Target, a DUF4440 domain-containing protein: MLRFTLITLALVLPTTAWSQEVDAKKLAQTILDQGSAMYDTKNAAAMAATYTDDAKIFWYSKKDSGEVELGTKSGRAEIEGIYRDLFKDPNEKTTSKNSVEYARFIAPDLMIVQGIFQPNVANPGKFPFVQLRIKEGDKWLMKTLQFFVVSQD

Starting nanobody, numbered sequentially along the chain: QVQLVESGGGSVQAGGSLRLSCVASGDTFIIGVMGWFRQAPGKEREGVAALDTLDGATYYADSVKGRFTVSLDNAKNTVYLQMNSLKPEDTALYYCAARLRGGGLTLRPESYAYWGQGTQVTVSA

Here is the predicted structure of the unmutated complex.
């Protein structure tokens, strides 16, 4: 293995990894801004359509004992049901916010996103999340959503 | 789906105390807010108290502030309403209700997706 090849690879790898993270983070923030705008319309079917047909939501809740409990919902139909129940009050008008902290392309059509969701910016509730997004056609859909129910300082 | 079962209702003289319990079962991981509501005969259902299951924050109707305390036993999926210094006007059917994660503290009944059957509280003069 030649010294020239090793030097070239080292200089490119750090820059390429940093550039890919910045590009993924910008894309993710754009997608998630659109997601929070849609959340604010209180349209359960529209929200469910941002998920893949076989998507899963995971809730991780930390108990007083220190134990982390896991709850799940699977499939677009069950996920739509959650949003219907969440959006039950037709007169509640709120503004949500997504803040992307980290994103990375795992493959050209597969992206990990980490961030914070505020369902209502007027309220203190903030929820860390991790999403796996997969590209289907020209859309980036949620394949999995991991939602963390933990107190934020 | 979530089921809510209230208990602890009864009859008490004015100035007395009662503690209501609400046990949640089923998909309790989707519950973000627990609320207590009441409905007196001939009146609309009104919010009494609410608790955020994430941080334990509470909100009370002005009519019960200082007399009622809502609390959560997270291990038992049970929310309590401690009612002190009871008055005849507290007589009502008391309901437990649950709002999904993503919603904030509110006393609006329209925001709550799951409801218990109610437990009667009667306060005699």
């Amino acid at each position: 293995m030649l010294r020239f090849t090793l030097i070239t690879l080292a200089l490119v790898l750090p820059t390429t990894a940093w550039s890919q993270e910045v590009d993924a983070k910008k894309l993710a923030q754009t997608i998630l801004d659109q997601g929070s705008a849609m959340y604010d319309t209180k349209n359960a079917a529209a929200m469910a359509a941002t998920y893949t047909d076989d998507a899963k939501i995971f809730w991780y809740s930390k108990k007083d004992s220190g134990e982390v409990e896991l709850g799940t919902k699977s499939g677009r139909a069950e996920i739509e049901g959650i949003y219907r129940d969440l959006f039950k009050d037709p007169n509640e008008k709120t503004t949500s916010k997504n803040s992307v902290e980290y994103a990375r392309f795992i493959a050209p059509d597969l992206m990990i996103v980490q961030g914070i969701f505020q369902p209502n910016v007027a309220n203190p509730g903030k929820f860390p999340f991790v999403q796996l997004r997969i590209k289907e056609g020209d859309k980036w859909l949620m394949k999995t959503l991991q939602f963390f129910v933990v107190s934020q300082d | 789906q979530v089921q809510l079962v209230e208990s602890g209702g009864g009859s008490v003289q004015a100035g007395g105390s009662l503690r209501l319990s609400c046990v949640a079962s089923g998909d309790t991981f989707i519950i973000g807010v627990m609320g207590w509501f009441r409905q007196a005969p001939g009146k609309e259902r009104e919010g009494v108290a609410a608790l955020d299951t994430l941080d334990g924050a509470t909100y009370y109707a002005d009519s019960v502030k200082g007399r009622f305390t809502v609390s959560l036993d997270n291990a038992k999926n049970t929310v309590y309403l401690q009612m002190n210094s009871l008055k005849p006007e507290d007589t009502a059917l008391y309901y437990c209700a649950a709002r999904l994660r993503g919603g904030g503290l509110t006393l609006r009944p329209e925001s709550y997706a799951y409801w218990g059957q109610g437990t009667q509280v009667t306060v005699s003069a």

All structures and binding effects described here were computed, and none was tested experimentally.

## Candidate 1: Leu100Pro

The Leu100Pro form of the binder was predicted to grip the target more tightly than the starting design, and it became the reference. In CDR3, leucine had rested against the target's helical Ile82, Asp85 and Leu86, whereas proline kept only Leu86. The pose shifted, bringing binder Gln1 and Asp27 to that helix while Phe29 and Ile30 lost contacts with the target's strands. Proline may have helped by stiffening the loop, since the contacts alone did not explain the gain.

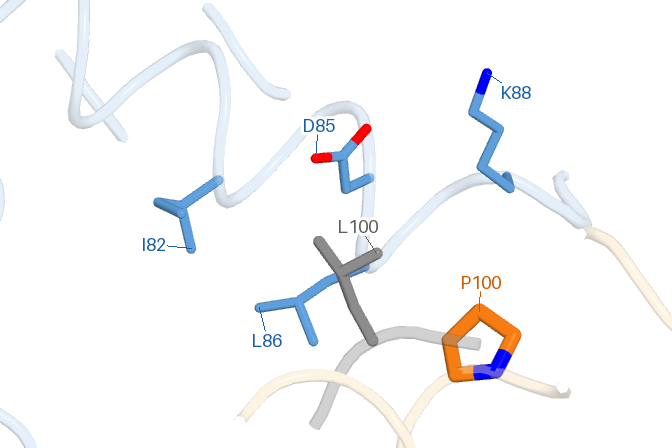
Leu100Pro near target Ile82, Asp85, Leu86 and Lys88, with the old side chain gray, the new one orange and target residues blue. Only one of the repeated predictions is pictured each time, with dashes for its possible hydrogen bonds; a bond that most other predictions lack is treated as absent in the text.

## Candidate 2: Tyr114Leu

The predicted change in binding for Tyr114Leu was a large decrease. The CDR3 tyrosine had hydrogen-bonded to the side chain and backbone of target Asp85 and lain against Lys88. The variant could not be placed reliably, plausibly because a leucine side chain cannot form those bonds.

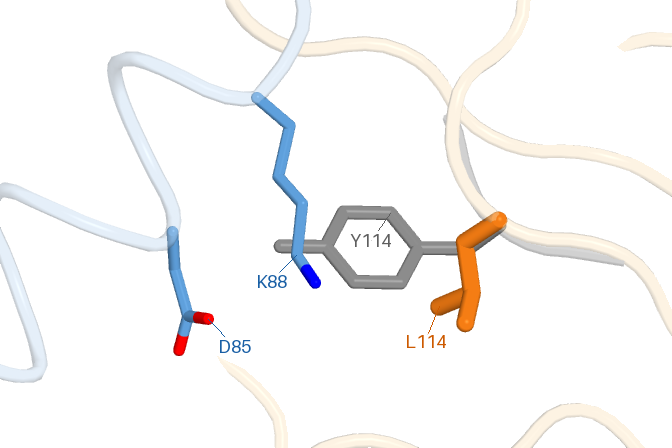
Tyr114Leu, overlaid on the reference pose, beside target Asp85 and Lys88.

## Candidate 3: Pro100Asp

Due to Pro100Asp, the modeled interaction was severely undermined. Proline had contacted target Leu86, and no dependable pose emerged with aspartate. A charge beside that hydrophobic residue, and near the target's acidic Asp85, was probably unfavorable.

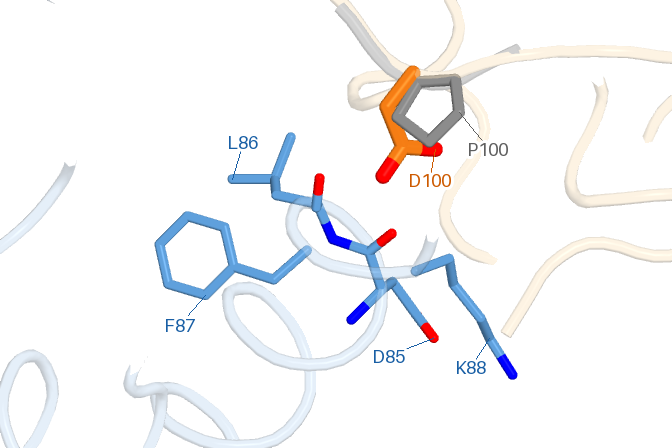
Pro100Asp, overlaid on the reference pose, with target Asp85, Leu86, Phe87 and Lys88.

## Candidate 4: Asp52Asn/Gly56Arg

Owing to Asp52Asn/Gly56Arg, the complex was predicted to strengthen, and both CDR2 edits entered the reference. Arg56 formed a salt bridge with Asp64 in a target loop, where glycine had made no lasting contact. The binder's framework Asn74 also gained a hydrogen bond to the backbone of target Lys62. Position 52 had no stable contact in either form, making the salt bridge a plausible explanation, but neither edit was tried alone.

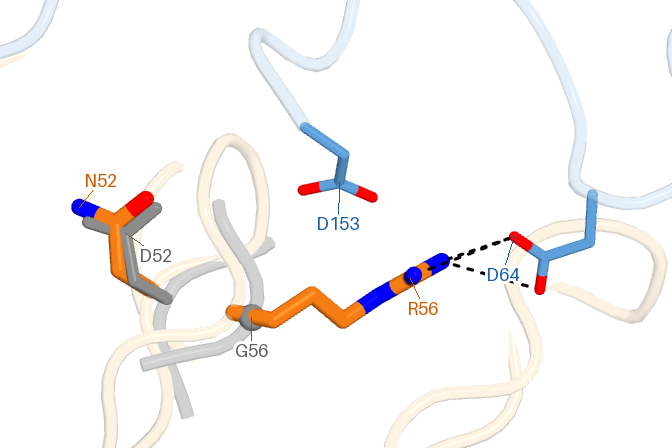
Asp52Asn/Gly56Arg with target Asp64 and Asp153.

## Candidate 5: Arg99Tyr/Gly104Leu

Carrying Arg99Tyr/Gly104Leu, the binder was expected to bind worse than the reference. In CDR3, Arg99 had formed salt bridges with target Asp89 and Glu92, whereas tyrosine found no steady partner. Position 104 only grazed the target before and after. Binder Gly103 gained a backbone hydrogen bond to target Asn123, but binder Leu54 lost target Val149 and Val150. Lost charge pairing may have contributed, although the edits were not separated.

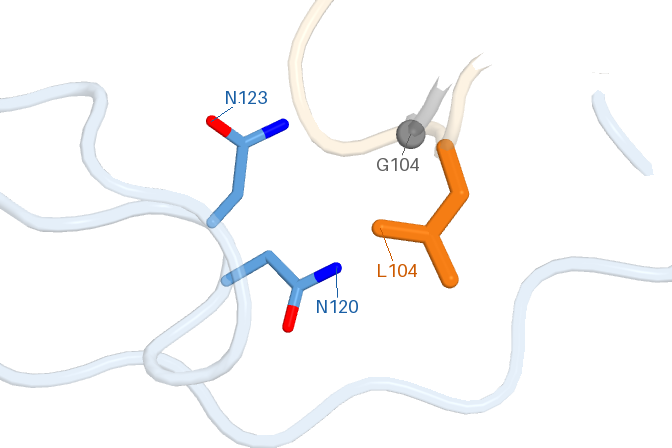
Gly104Leu beside target Asn120 and Asn123.

## Candidate 6: Glu110Ala

Glu110Ala yielded a binder of about the same predicted affinity as the reference and was not retained. The CDR3 glutamate had only brushed target Asn91, and alanine likewise brushed Pro90, suggesting that this side chain contributed little.

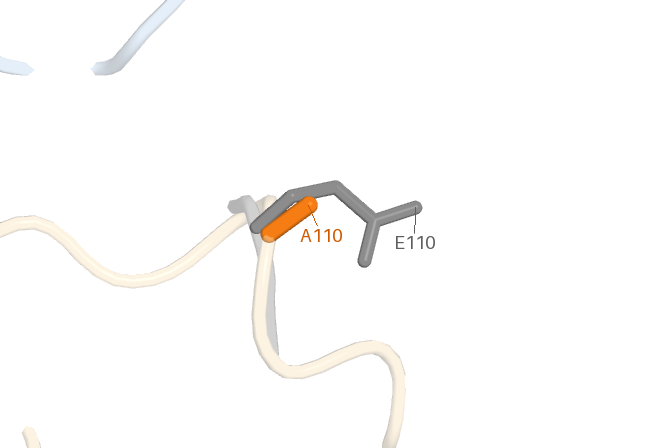
Glu110Ala, with no target residue near enough to draw.

## Candidate 7: Leu54Arg/Arg99Asp

The Leu54Arg/Arg99Asp form was predicted to grip the target far less tightly. Leu54 in CDR2 had nestled against target Phe127, Val149, Val150 and Ser151, while binder Arg99 had paired with target Asp89 and Glu92. The variant had no reliable pose. Either edit could have been responsible, as one brought charge to a largely hydrophobic patch and the other set an acid opposite acids.

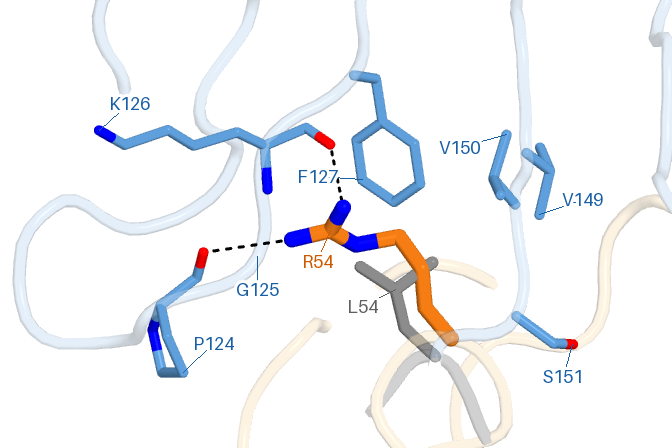
Leu54Arg with target residues including Phe127, Val149, Val150 and Ser151.

## Candidate 8: Pro100Ile/Ser111Lys

For Pro100Ile/Ser111Lys, computed binding decreased. Isoleucine preserved the contact with target Leu86. Further along CDR3, Lys111 formed a salt bridge with target Glu92, where serine had only skimmed Asp89. However, binder Arg99 lost its bridge to target Asp89, and binder Leu54 parted from target Val149 and Val150. The new charge pair apparently failed to offset these losses, which could not be assigned to either edit.

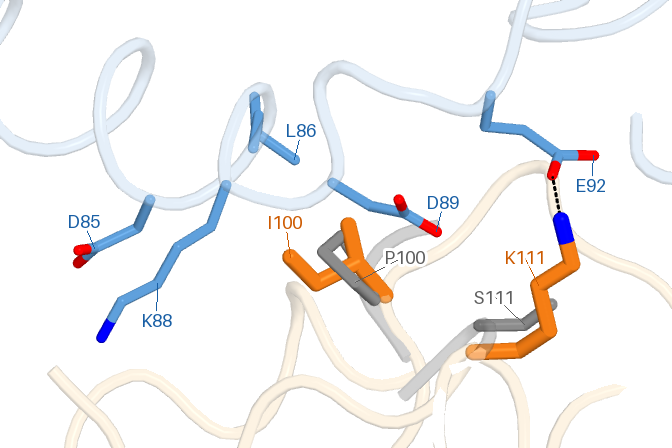
Pro100Ile/Ser111Lys with target Asp85, Leu86, Lys88, Asp89 and Glu92.

## Candidate 9: Arg99Asn

Due to Arg99Asn, the predicted interaction was greatly weakened. The salt bridges to target Asp89 and Glu92 disappeared, and the shorter, neutral asparagine scarcely reached Asp85. The binder shifted, with Pro100 meeting target Asp85 while its Gln1 and Asp27 lost their contacts with that helix. This single edit suggested that the target's acidic loop favored a long, positive side chain here.

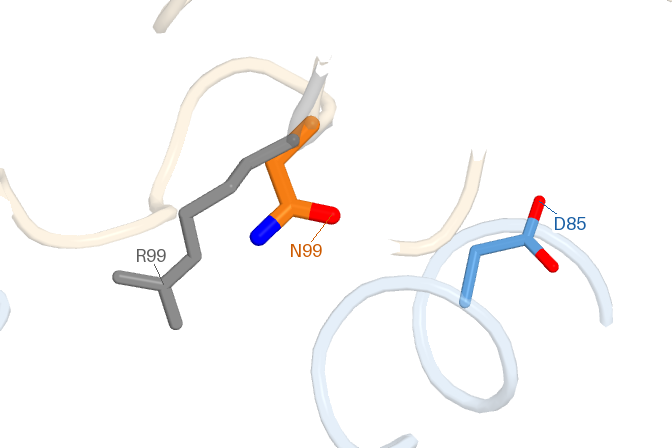
Arg99Asn near target Asp85, with the old binder overlaid on the new pose.

## Candidate 10: Ile30Gly/Ser111Pro

Owing to Ile30Gly/Ser111Pro, the modeled complex weakened sharply. Ile30 in CDR1 had covered target Ile82, Asp85 and Leu86, whereas glycine only grazed Trp59. Pro111 settled against target Asp89 and Glu92, replacing serine's marginal contact, and the pose moved. Removal of hydrophobic bulk could have explained the loss, as could altered backbone flexibility in either loop.

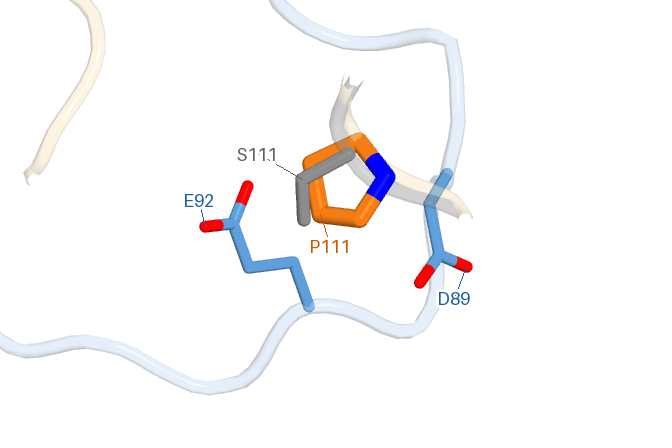
Ser111Pro near target Asp89 and Glu92, with the old binder overlaid on the new pose.

## Candidate 11: Ala113Thr

With Ala113Thr, the binder was predicted to bind worse than the reference. Both residues at this CDR3 position touched target Lys88, but neighboring binder Tyr114 lost its contact with that lysine, and binder Asp27 lost target Ile82. The larger, branched threonine may have crowded this edge of the interface.

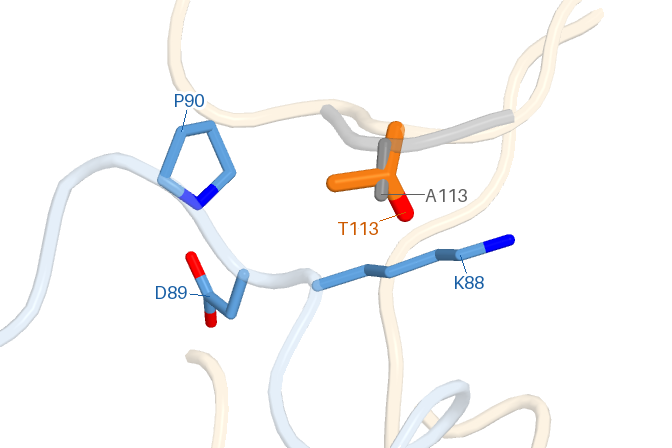
Ala113Thr beside target Lys88, Asp89 and Pro90.

## Candidate 12: Asp27Ile/Tyr114Asp

Asp27Ile/Tyr114Asp yielded a far looser binder in the predictions. Asp27 in CDR1 had formed a salt bridge with target Lys73 and touched Ile82, although it lay near the like-charged Asp85. Binder Tyr114 had engaged target Asp85 and Lys88. No trustworthy pose remained. Losing the salt bridge, or replacing the tyrosine with an acid facing Asp85, could each have been costly.

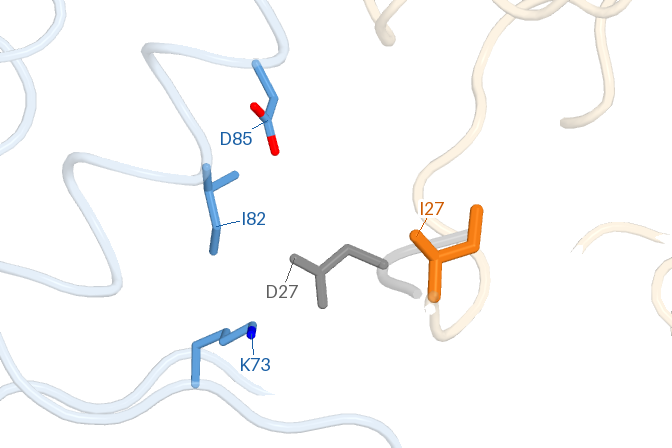
Asp27Ile with target Lys73, Ile82 and Asp85.

## Candidate 13: Arg101Tyr

The Arg101Tyr form was predicted to hold the target more tightly and became the reference. Both side chains at this CDR3 position lay against target Phe127 and Val149, but an uncharged aromatic ring probably suited that hydrophobic surface better. The pose also shifted, adding contacts from binder Asp27, Phe29 and Ile30 to target Lys73, Thr72 and Trp59, respectively. Binder Gln1 lost its hydrogen bond to target Asp85, while binder Asp27 left that acid, possibly easing repulsion.

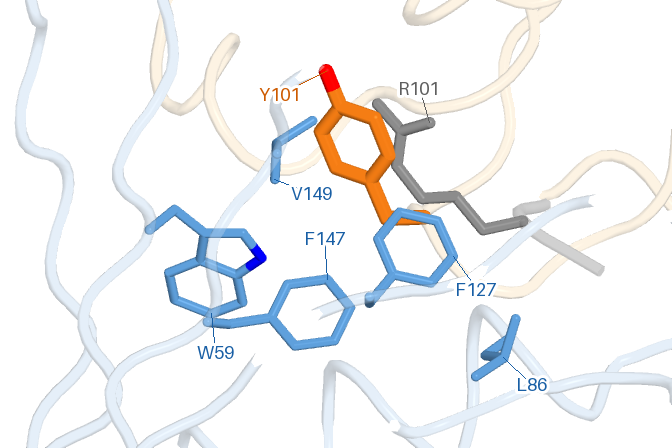
Arg101Tyr among target Trp59, Leu86, Phe127, Phe147 and Val149.

## Candidate 14: Tyr112Asn

Predicted binding was essentially unchanged by Tyr112Asn, and the edit was not carried forward. Both residues at this CDR3 position made only glancing contact with target Lys88, consistent with a peripheral role.

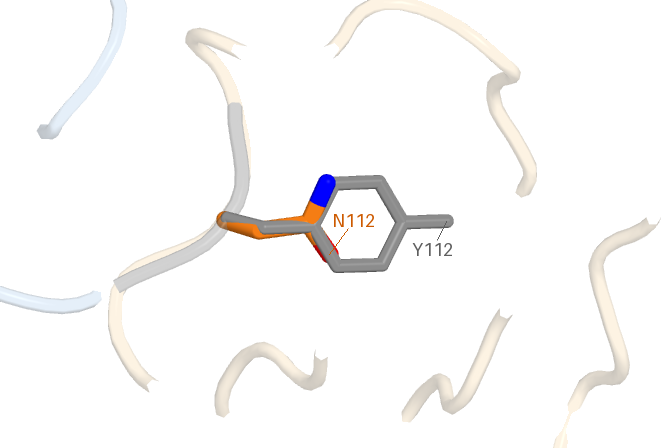
Tyr112Asn, with no target residue close enough to show.

## Candidate 15: Arg108Lys

Due to Arg108Lys, the computed interaction was strongly undermined. The CDR3 arginine had formed a salt bridge with target Asp89, but lysine made no persistent contact despite having the same charge. The pose shifted, and binder Phe29 moved from target Gly71 and Thr72 to Ile82. Arginine's longer reach and forked hydrogen-bonding group were probably needed here.

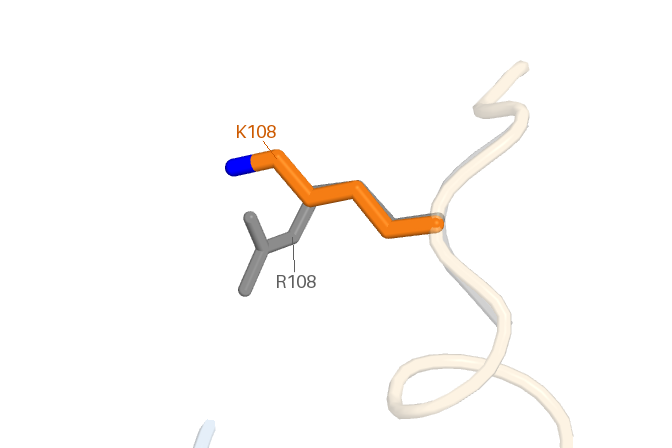
Arg108Lys, with the old binder overlaid on the new pose and no target residue near enough to draw.

## Candidate 16: Gly102Ser

Owing to Gly102Ser, the complex was predicted to weaken. The CDR3 glycine had lightly touched target Tyr39, Leu86, Pro119 and Phe127. Serine hydrogen-bonded to the Leu86 backbone and pressed against Pro119, but CDR1 lost packing against target Trp59, Thr72 and Lys73. Even a small side chain in this confined space may have gained local contacts at the expense of distant ones.

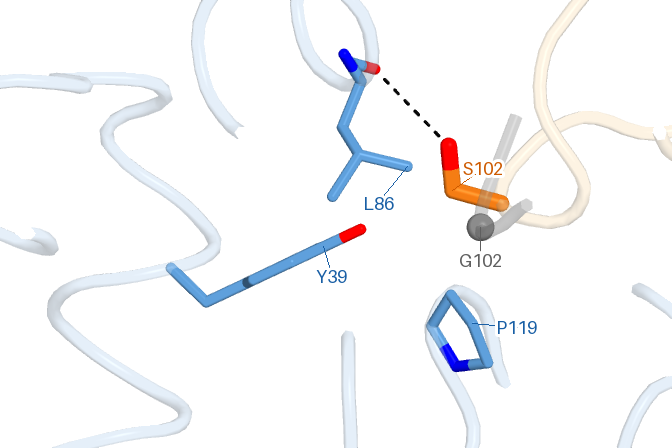
Gly102Ser with target Tyr39, Leu86 and Pro119.

## Final design and target preferences

The best design was candidate 13, carrying Asp52Asn/Gly56Arg/Leu100Pro/Arg101Tyr. It was predicted to bind far better than the starting nanobody, with a confidently modeled interface.

Final sequence: QVQLVESGGGSVQAGGSLRLSCVASGDTFIIGVMGWFRQAPGKEREGVAALNTLDRATYYADSVKGRFTVSLDNAKNTVYLQMNSLKPEDTALYYCAARPYGGGLTLRPESYAYWGQGTQVTVSA

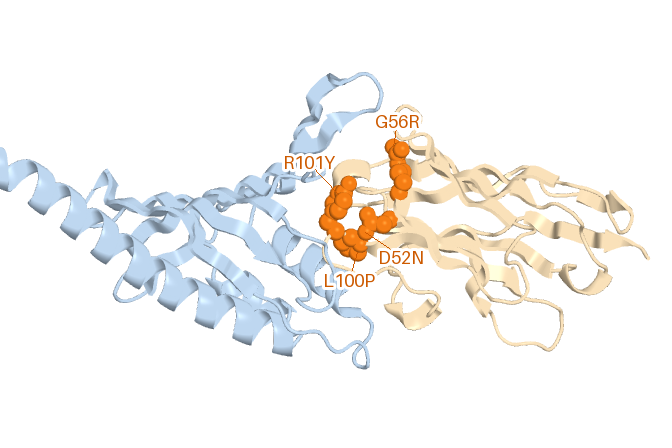
The final complex, with the target pale blue, the binder pale orange and side chains that differ from the start as orange spheres.

The predictions favored arginines facing the target's acidic loops: binder Arg99 at Glu92, Arg108 at Asp89 and, on the evidence of a paired edit, Arg56 at Asp64. The target's hydrophobic patch around Phe127 and Val149 suited binder Leu54 and Tyr101, while its helix at Asp85 and Leu86 suited the rigid Pro100 and hydrogen-bonding Tyr114. Binder Asp27, Phe29 and Ile30 covered the target's strands around Trp59 and Lys73, and framework Asn74 engaged target Lys63 and Asp64, although none of these binder residues was edited alone.

Small residues were preferred at binder positions 102 and 113, whereas 110 and 112 tolerated the edits tried. The predictions disfavored an acid at 100, loss of the positive charge at 99, replacement of Tyr114 and even lysine at 108. They also argued against adding a local hydrogen bond or salt bridge at the cost of established packing elsewhere.